Interviewer: The target is a SufE family protein from Proteiniphilum sp.: MTLKDYQDLFVDEFALFDQWSDKYNLLIEYADSSPRRLTQDLLRHRISNCLSRTYFRAENIDGMISIEGWSNSSIMHGLIVYIKKMFHNIPVQDLREVPIDFHVRSGLVDHVTPFRKAAILEIIERINVLLENKT

The starting nanobody, numbered sequentially rather than by an antibody scheme, is: EVQLLESGGGLVQPGGSLRLSCAASGRTSGIVDSAWFRQAPGKERELVSEINYDGSTLYADSVKGRFTISRDNSKNTLYLQMNSLKPEDTAVYYCNALVLFGEFIYEYWGQGTLVTVSS

A model of the two together, with the target as the first chain:
Amino acid sequence: MTLKDYQDLFVDEFALFDQWSDKYNLLIEYADSSPRRLTQDLLRHRISNCLSRTYFRAENIDGMISIEGWSNSSIMHGLIVYIKKMFHNIPVQDLREVPIDFHVRSGLVDHVTPFRKAAILEIIERINVLLENKT
Amino acid sequence: EVQLLESGGGLVQPGGSLRLSCAASGRTSGIVDSAWFRQAPGKERELVSEINYDGSTLYADSVKGRFTISRDNSKNTLYLQMNSLKPEDTAVYYCNALVLFGEFIYEYWGQGTLVTVSS
């Protein structure tokens, strides 16, 4: 699946449910789909505007996007797990052609609290800046 | 294993002060980050303050300038000094710690202590 396909899938899956509680349960199910592992090197990557403990790192490794993250909020962790899958095997250069907009198109950032919105936007920005920091 | 035990909650008038304590026991040498969370009735649990092993701190905007997080590593105790308390500070306050075991970090929670700010 492409980066565009994963974003479209997220939007479509959110649209299947009318209630936000059901949409959040989808994210919680995603958080529970794998062990939540936090490593020491992730601790220096704190998301600063978050009501939860949330850590997120995006890196360019040999031209490919590499993502690690963890949150003690199941909603935020589920979002991070989905983002990690979305960018799996995605070249950094694909960000030039496909903007990251699933969080806006799904209505997520317009529904959550201002602190969660700021946290989500900070996560997205850490991915977007990989285009600027190429080596 | 790490166990966390909060104390110091109670009833206080608006404008008053309380000092919360969280005593850590067990394998405390691995604690790399400590925090206070709170949960008011009908609300989500939210971060109040956090202190890293290097002493750097973070505060929720709603408590900045009124609350101070600190720790005493010789006593394995985390503190929250709460000044100028308001009714909206009424909540159960939870101690929280991140503990390094081998390559992985584990999160531990206390049982909570109730703070009520009321006339």
């Amino acid at each position: 699946m492409t980066l565009k396909d994963y974003q479209d899938l997220f939007v479509d899956e959110f649209a299947l449910f009318d209630q936000w509680s059901d949409k959040y349960n989808l994210l919680i199910e995603y958080a529970d789909s794998s062990p939540r592992r936090l490593t020491q090197d992730l601790l220096r990557h704190r998301i600063s505007n978050c009501l939860s403990r949330t850590y997120f790192r995006a890196e360019n490794i040999d031209g490919m996007i590499s993502i690690e993250g963890w949150s003690n909020s199941s909603i935020m962790h589920g979002l991070i797990v989905y983002i990690k899958k979305m960018f799996h095997n995605i070249p950094v250069q694909d960000l030039r052609e496909v903007p990251i907009d699933f969080h806006v198109r799904s209505g997520l950032v317009d529904h959550v609290t201002p602190f969660r919105k700021a946290a989500i936007l900070e996560i997205i920005e850490r991915i977007n800046v990989l285009l600027e920091n190429k080596t | 294993e790490v166990q966390l035990l909060e104390s110091g909650g109670g009833l206080v008038q608006p404008g008053g002060s309380l000092r919360l304590s969280c005593a850590a026991s067990g394998r405390t040498s691995g604690i790399v980050d400590s925090a206070w969370f709170r949960q008011a009735p009908g609300k989500e649990r939210e971060l109040v303050s956090e202190i890293n092993y290097d002493g750097s701190t973070l505060y929720a905007d709603s408590v900045k300038g009124r609350f101070t997080i600190s720790r005493d590593n010789s006593k394995n105790t985390l503190y929250l000094q709460m000044n100028s308390l308001k009714p909206e500070d009424t909540a159960v306050y939870y101690c929280n710690a991140l503990v390094l075991f081998g390559e992985f970090i584990y999160e531990y929670w206390g049982q909570g202590t109730l703070v009520t700010v009321s006339s």

Designer: All structures and outcomes here come from comparing computed models, not from measurements.

Interviewer: The first round gives the nanobody p.Ala35Pro and p.Glu103Ala. What happens?

Designer: The pair is strongly disfavored by the calculation. Ala35 only grazes target Arg53, and Glu103 target Thr39 and Gln40, yet the variant has no reliable pose. Those contacts don't explain it; proline may distort the nanobody's backbone.

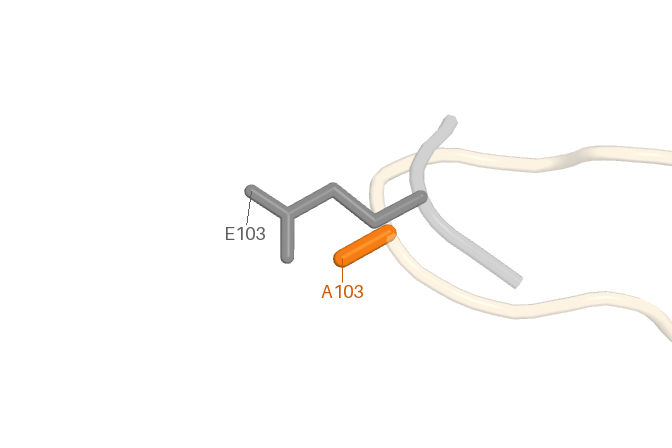
The p.Glu103Ala site, old side chain gray and new orange, with no target residue (blue in other close-ups) near enough to draw. Each close-up shows one of several predicted models, with close polar atoms joined by dashes; only those that persist from model to model count as bonds in the text.

Interviewer: What about p.Leu100Ile, p.Phe104Tyr and p.Ile105Leu in CDR3?

Designer: Predicted binding is weaker, so the baseline stays. Most contacts persist, but position 105 loses target Thr39. Elsewhere, binder Phe37 leaves target Arg53, while binder Tyr53 gains target Leu43. Small shape changes may unsettle the fit.

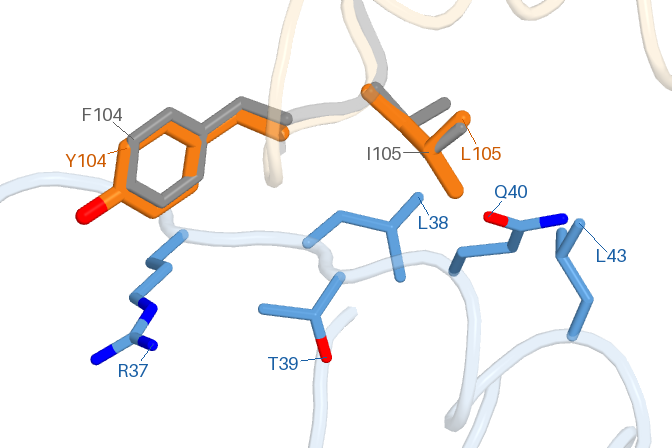
Mutations p.Ile105Leu and p.Phe104Tyr with target Arg37, Leu38, Thr39, Gln40 and Leu43.

Interviewer: And p.Leu98Phe, p.Phe104Gly and p.Ile105Leu?

Designer: This variant underperforms badly in silico. In the baseline, Leu98 rests against target Leu38 and Arg53, while Phe104 and Ile105 line the target's Arg37 to Gln40 loop. No convincing complex remains, possibly because phenylalanine crowds the space at 98.

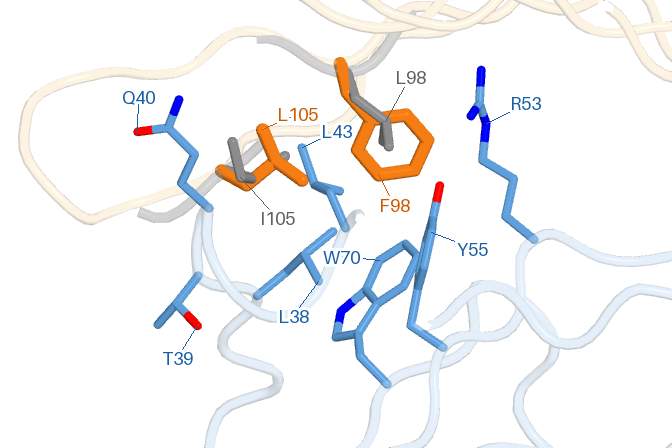
Mutations p.Ile105Leu and p.Leu98Phe laid onto the baseline pose, near target Leu38, Gln40, Arg53 and Tyr55.

Interviewer: How do p.Ser34Met in CDR1 and p.Leu58Arg in CDR2 fare?

Designer: The design is predicted to bind better and becomes the baseline. Leu58 hardly reaches target Arg46, whereas Arg58 lies against target Arg46 and Ser48 and hydrogen-bonds to the Ser48 backbone. That may outweigh bringing two positive charges together. Position 34 only brushes target Arg53 either way.

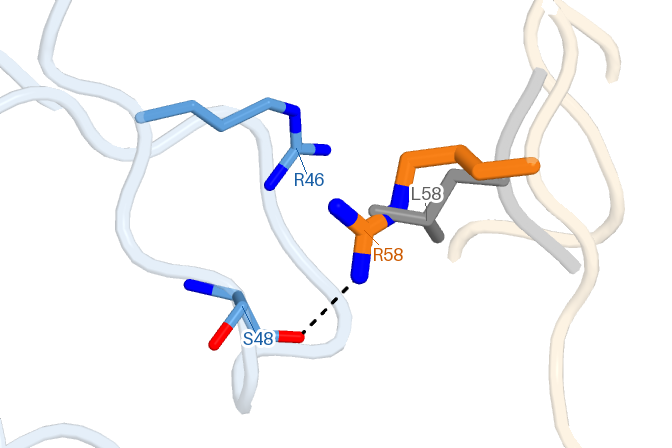
Mutation p.Leu58Arg with target Arg46 and Ser48.

Interviewer: What comes of p.Leu98Thr, p.Glu103Tyr and p.Glu107Ser?

Designer: Together they are expected to hurt greatly, and the model cannot place the variant reliably. Baseline Glu107 forms a salt bridge with target Arg53 and a hydrogen bond with target Asn72. Serine lacks that charge and reach, and threonine offers less hydrophobic surface than Leu98. Either loss could matter.

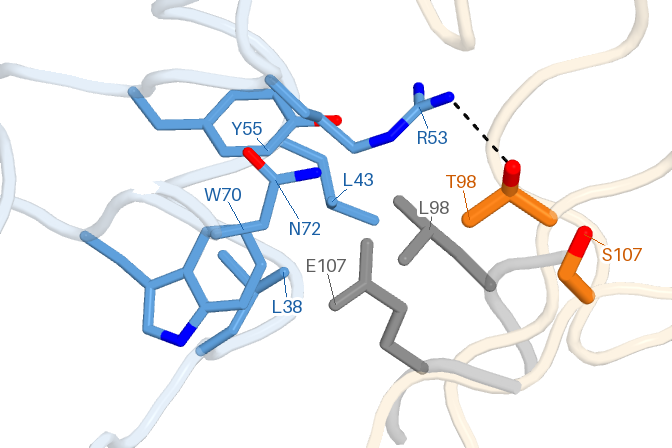
Mutations p.Leu98Thr and p.Glu107Ser near target Leu38, Arg53, Trp70 and Asn72.

Interviewer: Suppose the mutations are p.Leu98Tyr, p.Phe104Tyr and p.Glu107Asp?

Designer: Predicted binding is far weaker, with no trustworthy pose. Aspartate keeps the charge at 107 but may fall short of target Arg53 and Asn72, and tyrosine at 98 may be too bulky beside target Leu38. The round cannot separate these effects from the added hydroxyl at 104.

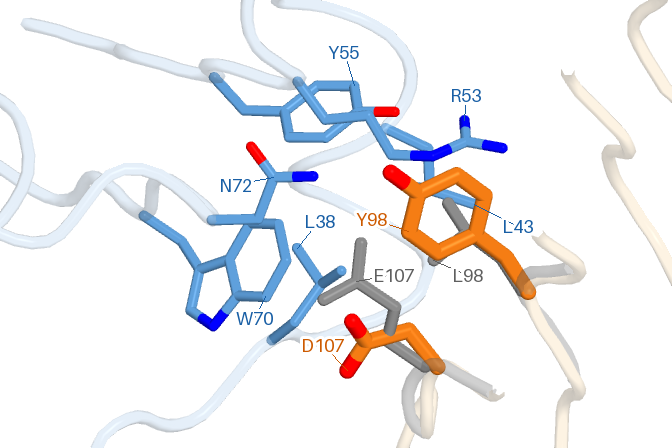
Mutations p.Leu98Tyr and p.Glu107Asp laid onto the baseline pose, near target Leu38, Arg53 and Asn72.

Interviewer: What do p.Asp33Gly, p.Met34Ser and p.Ile105Val do?

Designer: They are favored by the calculation and carried forward. Val105 keeps the backbone hydrogen bond to target Leu38 but gives up target Leu43, which binder Val32 and Tyr53 now meet. Target Arg53 loses its salt bridge with binder Asp33 and its contact with binder Phe37, so both appear dispensable, as does Met34. Smaller side chains may let the loops settle differently.

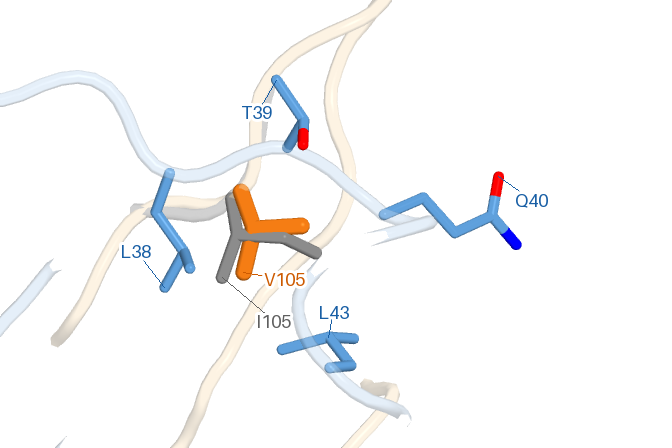
Mutation p.Ile105Val with target Leu38, Thr39, Gln40 and Leu43.

Interviewer: How about p.Glu103Gln, p.Phe104Ser and p.Val105Tyr?

Designer: That design is predicted to bind much worse. Serine removes the ring lying against target Arg37 and Thr39, and tyrosine may not fit where Val105 meets target Leu38 and Gln40. Without a dependable pose, this remains inference.

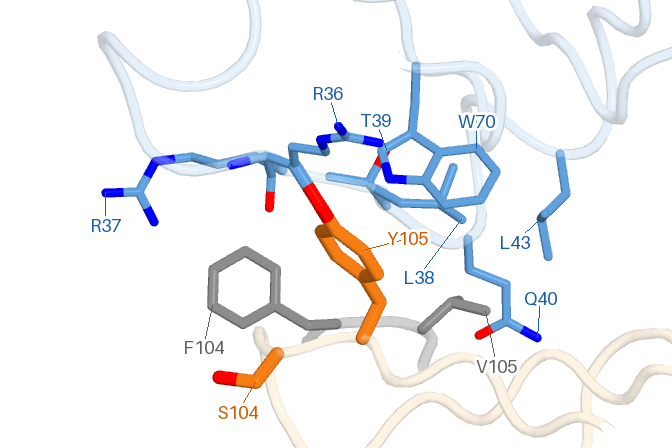
Mutations p.Val105Tyr and p.Phe104Ser near target Arg37, Leu38, Thr39 and Gln40.

Interviewer: And p.Tyr53Trp, p.Arg58Ser and p.Leu100Thr?

Designer: Predicted binding is about the same, so the baseline stands. Trp53 keeps the packing against target Leu43 and Arg44 and adds a hydrogen bond to the Leu43 backbone. Thr100 still meets target Gln40, which gains hydrogen bonds with the binder backbone at 102 and 103. Ser58, however, loses target Arg46, so gains and losses may cancel.

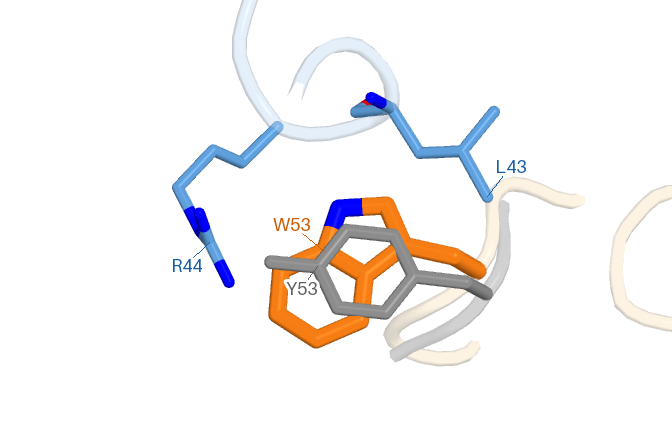
Mutation p.Tyr53Trp with target Leu43 and Arg44.

Interviewer: What follows from p.Glu50Lys, p.Tyr53Ser and p.Leu100Asp?

Designer: The calculation heavily disfavors them and finds no credible pose. Glu50 in CDR2 forms salt bridges with target Arg46 and Arg53, so lysine probably turns attraction into repulsion. Removing the ring at binder position 53 or adding charge at 100 could also contribute.

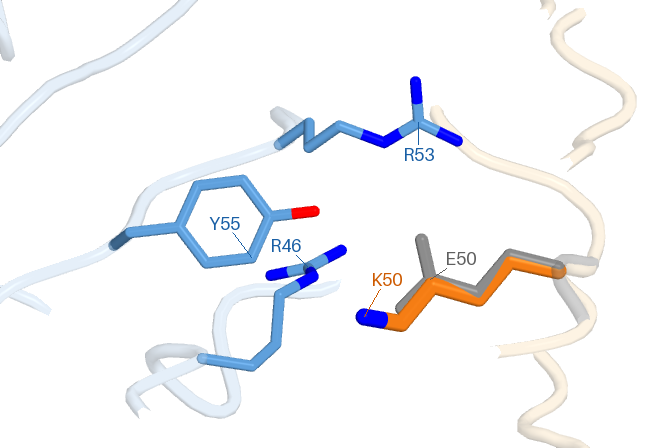
Mutation p.Glu50Lys laid onto the baseline pose, with target Arg46, Arg53 and Tyr55.

Interviewer: What about p.Leu100Ala, p.Glu103Ile and p.Phe104Asp?

Designer: This design outperforms the baseline in silico and replaces it. Asp104 trades aromatic packing for a salt bridge with target Arg37. Ala100 still touches target Gln40, the backbones of binder Gly102 and Ile103 hydrogen-bond to that residue, and binder Val105 gains target Thr39. Charge pairing and a closer backbone fit plausibly help, though no mutation is isolated.

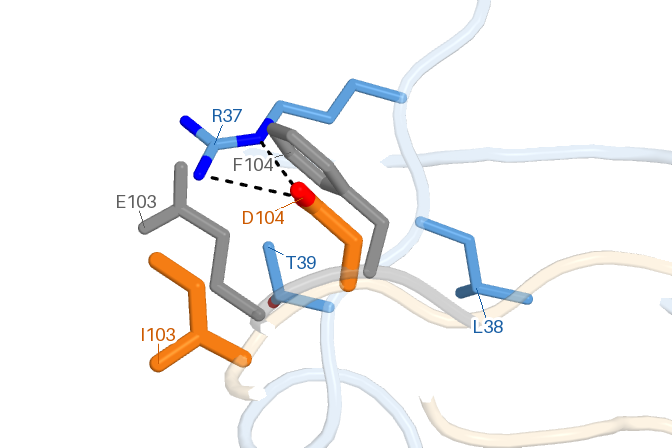
Mutations p.Phe104Asp and p.Glu103Ile with target Arg37, Leu38 and Thr39.

Interviewer: How does a round of p.Ser34Arg, p.Tyr53Asp and p.Asn96Gly go?

Designer: It is expected to hurt. Asp53 loses target Leu43 and Arg44, and Gly96 loses the hydrogen bond to target Arg53, which position 34 still only skims. Binder Val32 also slips off target Leu43, and binder Leu98 off target Leu38 and Tyr55, suggesting a wider loosening.

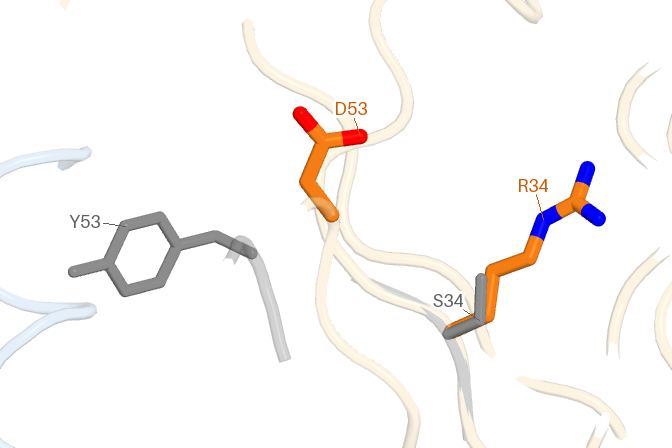
Mutations p.Tyr53Asp and p.Ser34Arg, the old binder laid onto the new pose, with no target residue near enough to draw.

Interviewer: And p.Tyr53Lys, p.Arg58Leu and p.Ile103Ser?

Designer: The calculation shows no real preference, and the baseline is kept. Ser103 preserves the bond to target Gln40, which runs between backbones. Lys53 loses target Leu43 and Arg44, and Leu58 scarcely reaches target Arg46. The contacts don't explain why these losses cost so little.

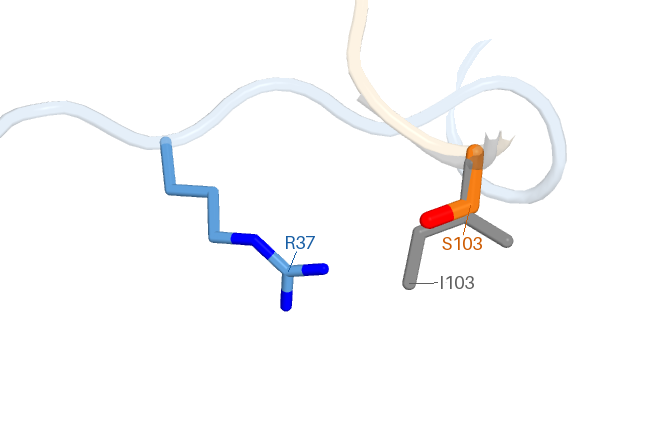
Mutation p.Ile103Ser with target Arg37.

Interviewer: What happens with p.Leu98Val and p.Val105Pro?

Designer: Predicted binding falls sharply, and the pose becomes uncertain. Proline has no amide hydrogen and restricts the backbone, so it may break the pairing with target Leu38. Valine at 98 may also be too short to span target Leu38, Arg53 and Tyr55 as leucine does.

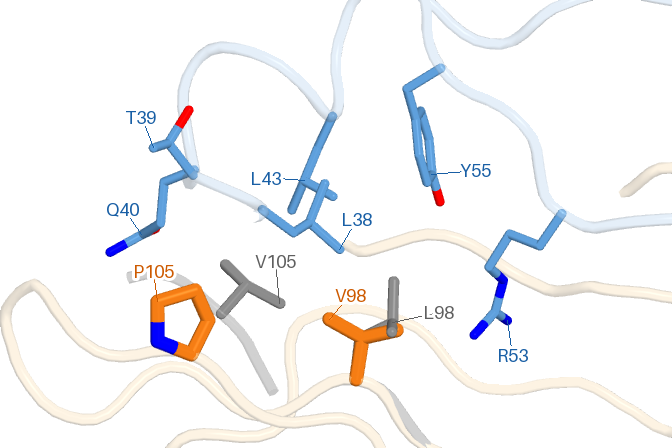
Mutations p.Val105Pro and p.Leu98Val laid onto the baseline pose, near target Leu38, Gln40, Arg53 and Tyr55.

Interviewer: How do p.Asn52Asp, p.Ala100Pro and p.Ile103Arg fare?

Designer: They roughly match the baseline in silico and are not kept. Position 52 stays marginal, Pro100 still touches target Gln40, and Arg103 retains the backbone bond to it. Neither the like charge near target Arg37 nor binder Leu98 losing target Tyr55 brings an evident net cost.

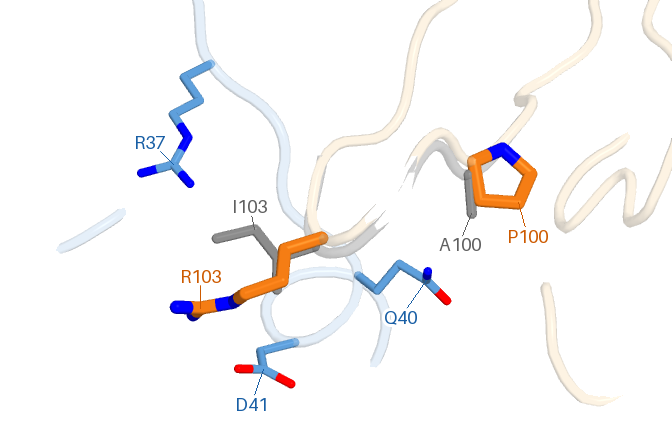
Mutations p.Ile103Arg and p.Ala100Pro with target Arg37, Gln40 and Asp41.

Interviewer: Which design is best overall?

Designer: The one from round eleven, which differs from the start by p.Asp33Gly, p.Leu58Arg, p.Leu100Ala, p.Glu103Ile, p.Phe104Asp and p.Ile105Val. It is predicted to bind far better than the start, with a confidently modelled interface. Its sequence is: EVQLLESGGGLVQPGGSLRLSCAASGRTSGIVGSAWFRQAPGKERELVSEINYDGSTRYADSVKGRFTISRDNSKNTLYLQMNSLKPEDTAVYYCNALVAFGIDVYEYWGQGTLVTVSS

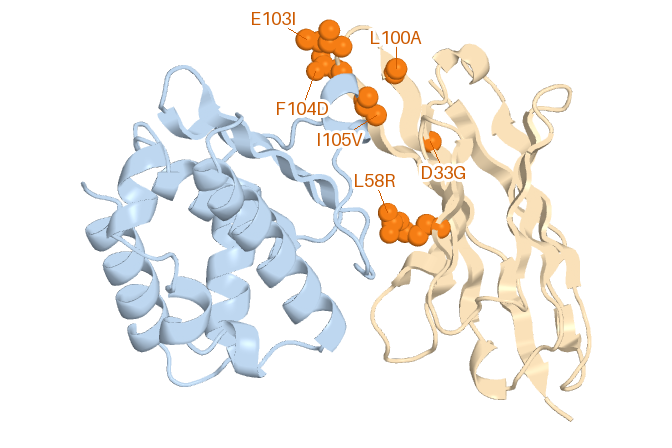
The whole final complex, target pale blue and binder pale orange, with side chains that differ from the start as orange spheres.

Interviewer: So what does this target want from a binder?

Designer: The predictions favor acidic side chains facing its arginines: binder Glu50 with target Arg46 and Arg53, and binder Asp104 with target Arg37. They also favor CDR3 pairing its backbone with target Leu38 and Gln40, with a compact hydrophobic residue such as valine at 105.

Binder Leu98 looks worth keeping, as do Asn96 against target Arg53 and Glu107 against target Trp70 and Asn72. Every variant changing them fares worse, though always alongside other mutations. In the framework, Glu44 pairs with target Arg116, and Glu46 and Leu47 meet target Leu51, but no round tests these. Binder positions 53, 58, 100 and 103 accept several kinds of side chain.

The predictions disfavor combinations that put positive charge at binder position 50, proline at 35 or 105, or an aromatic ring at 98 or 105.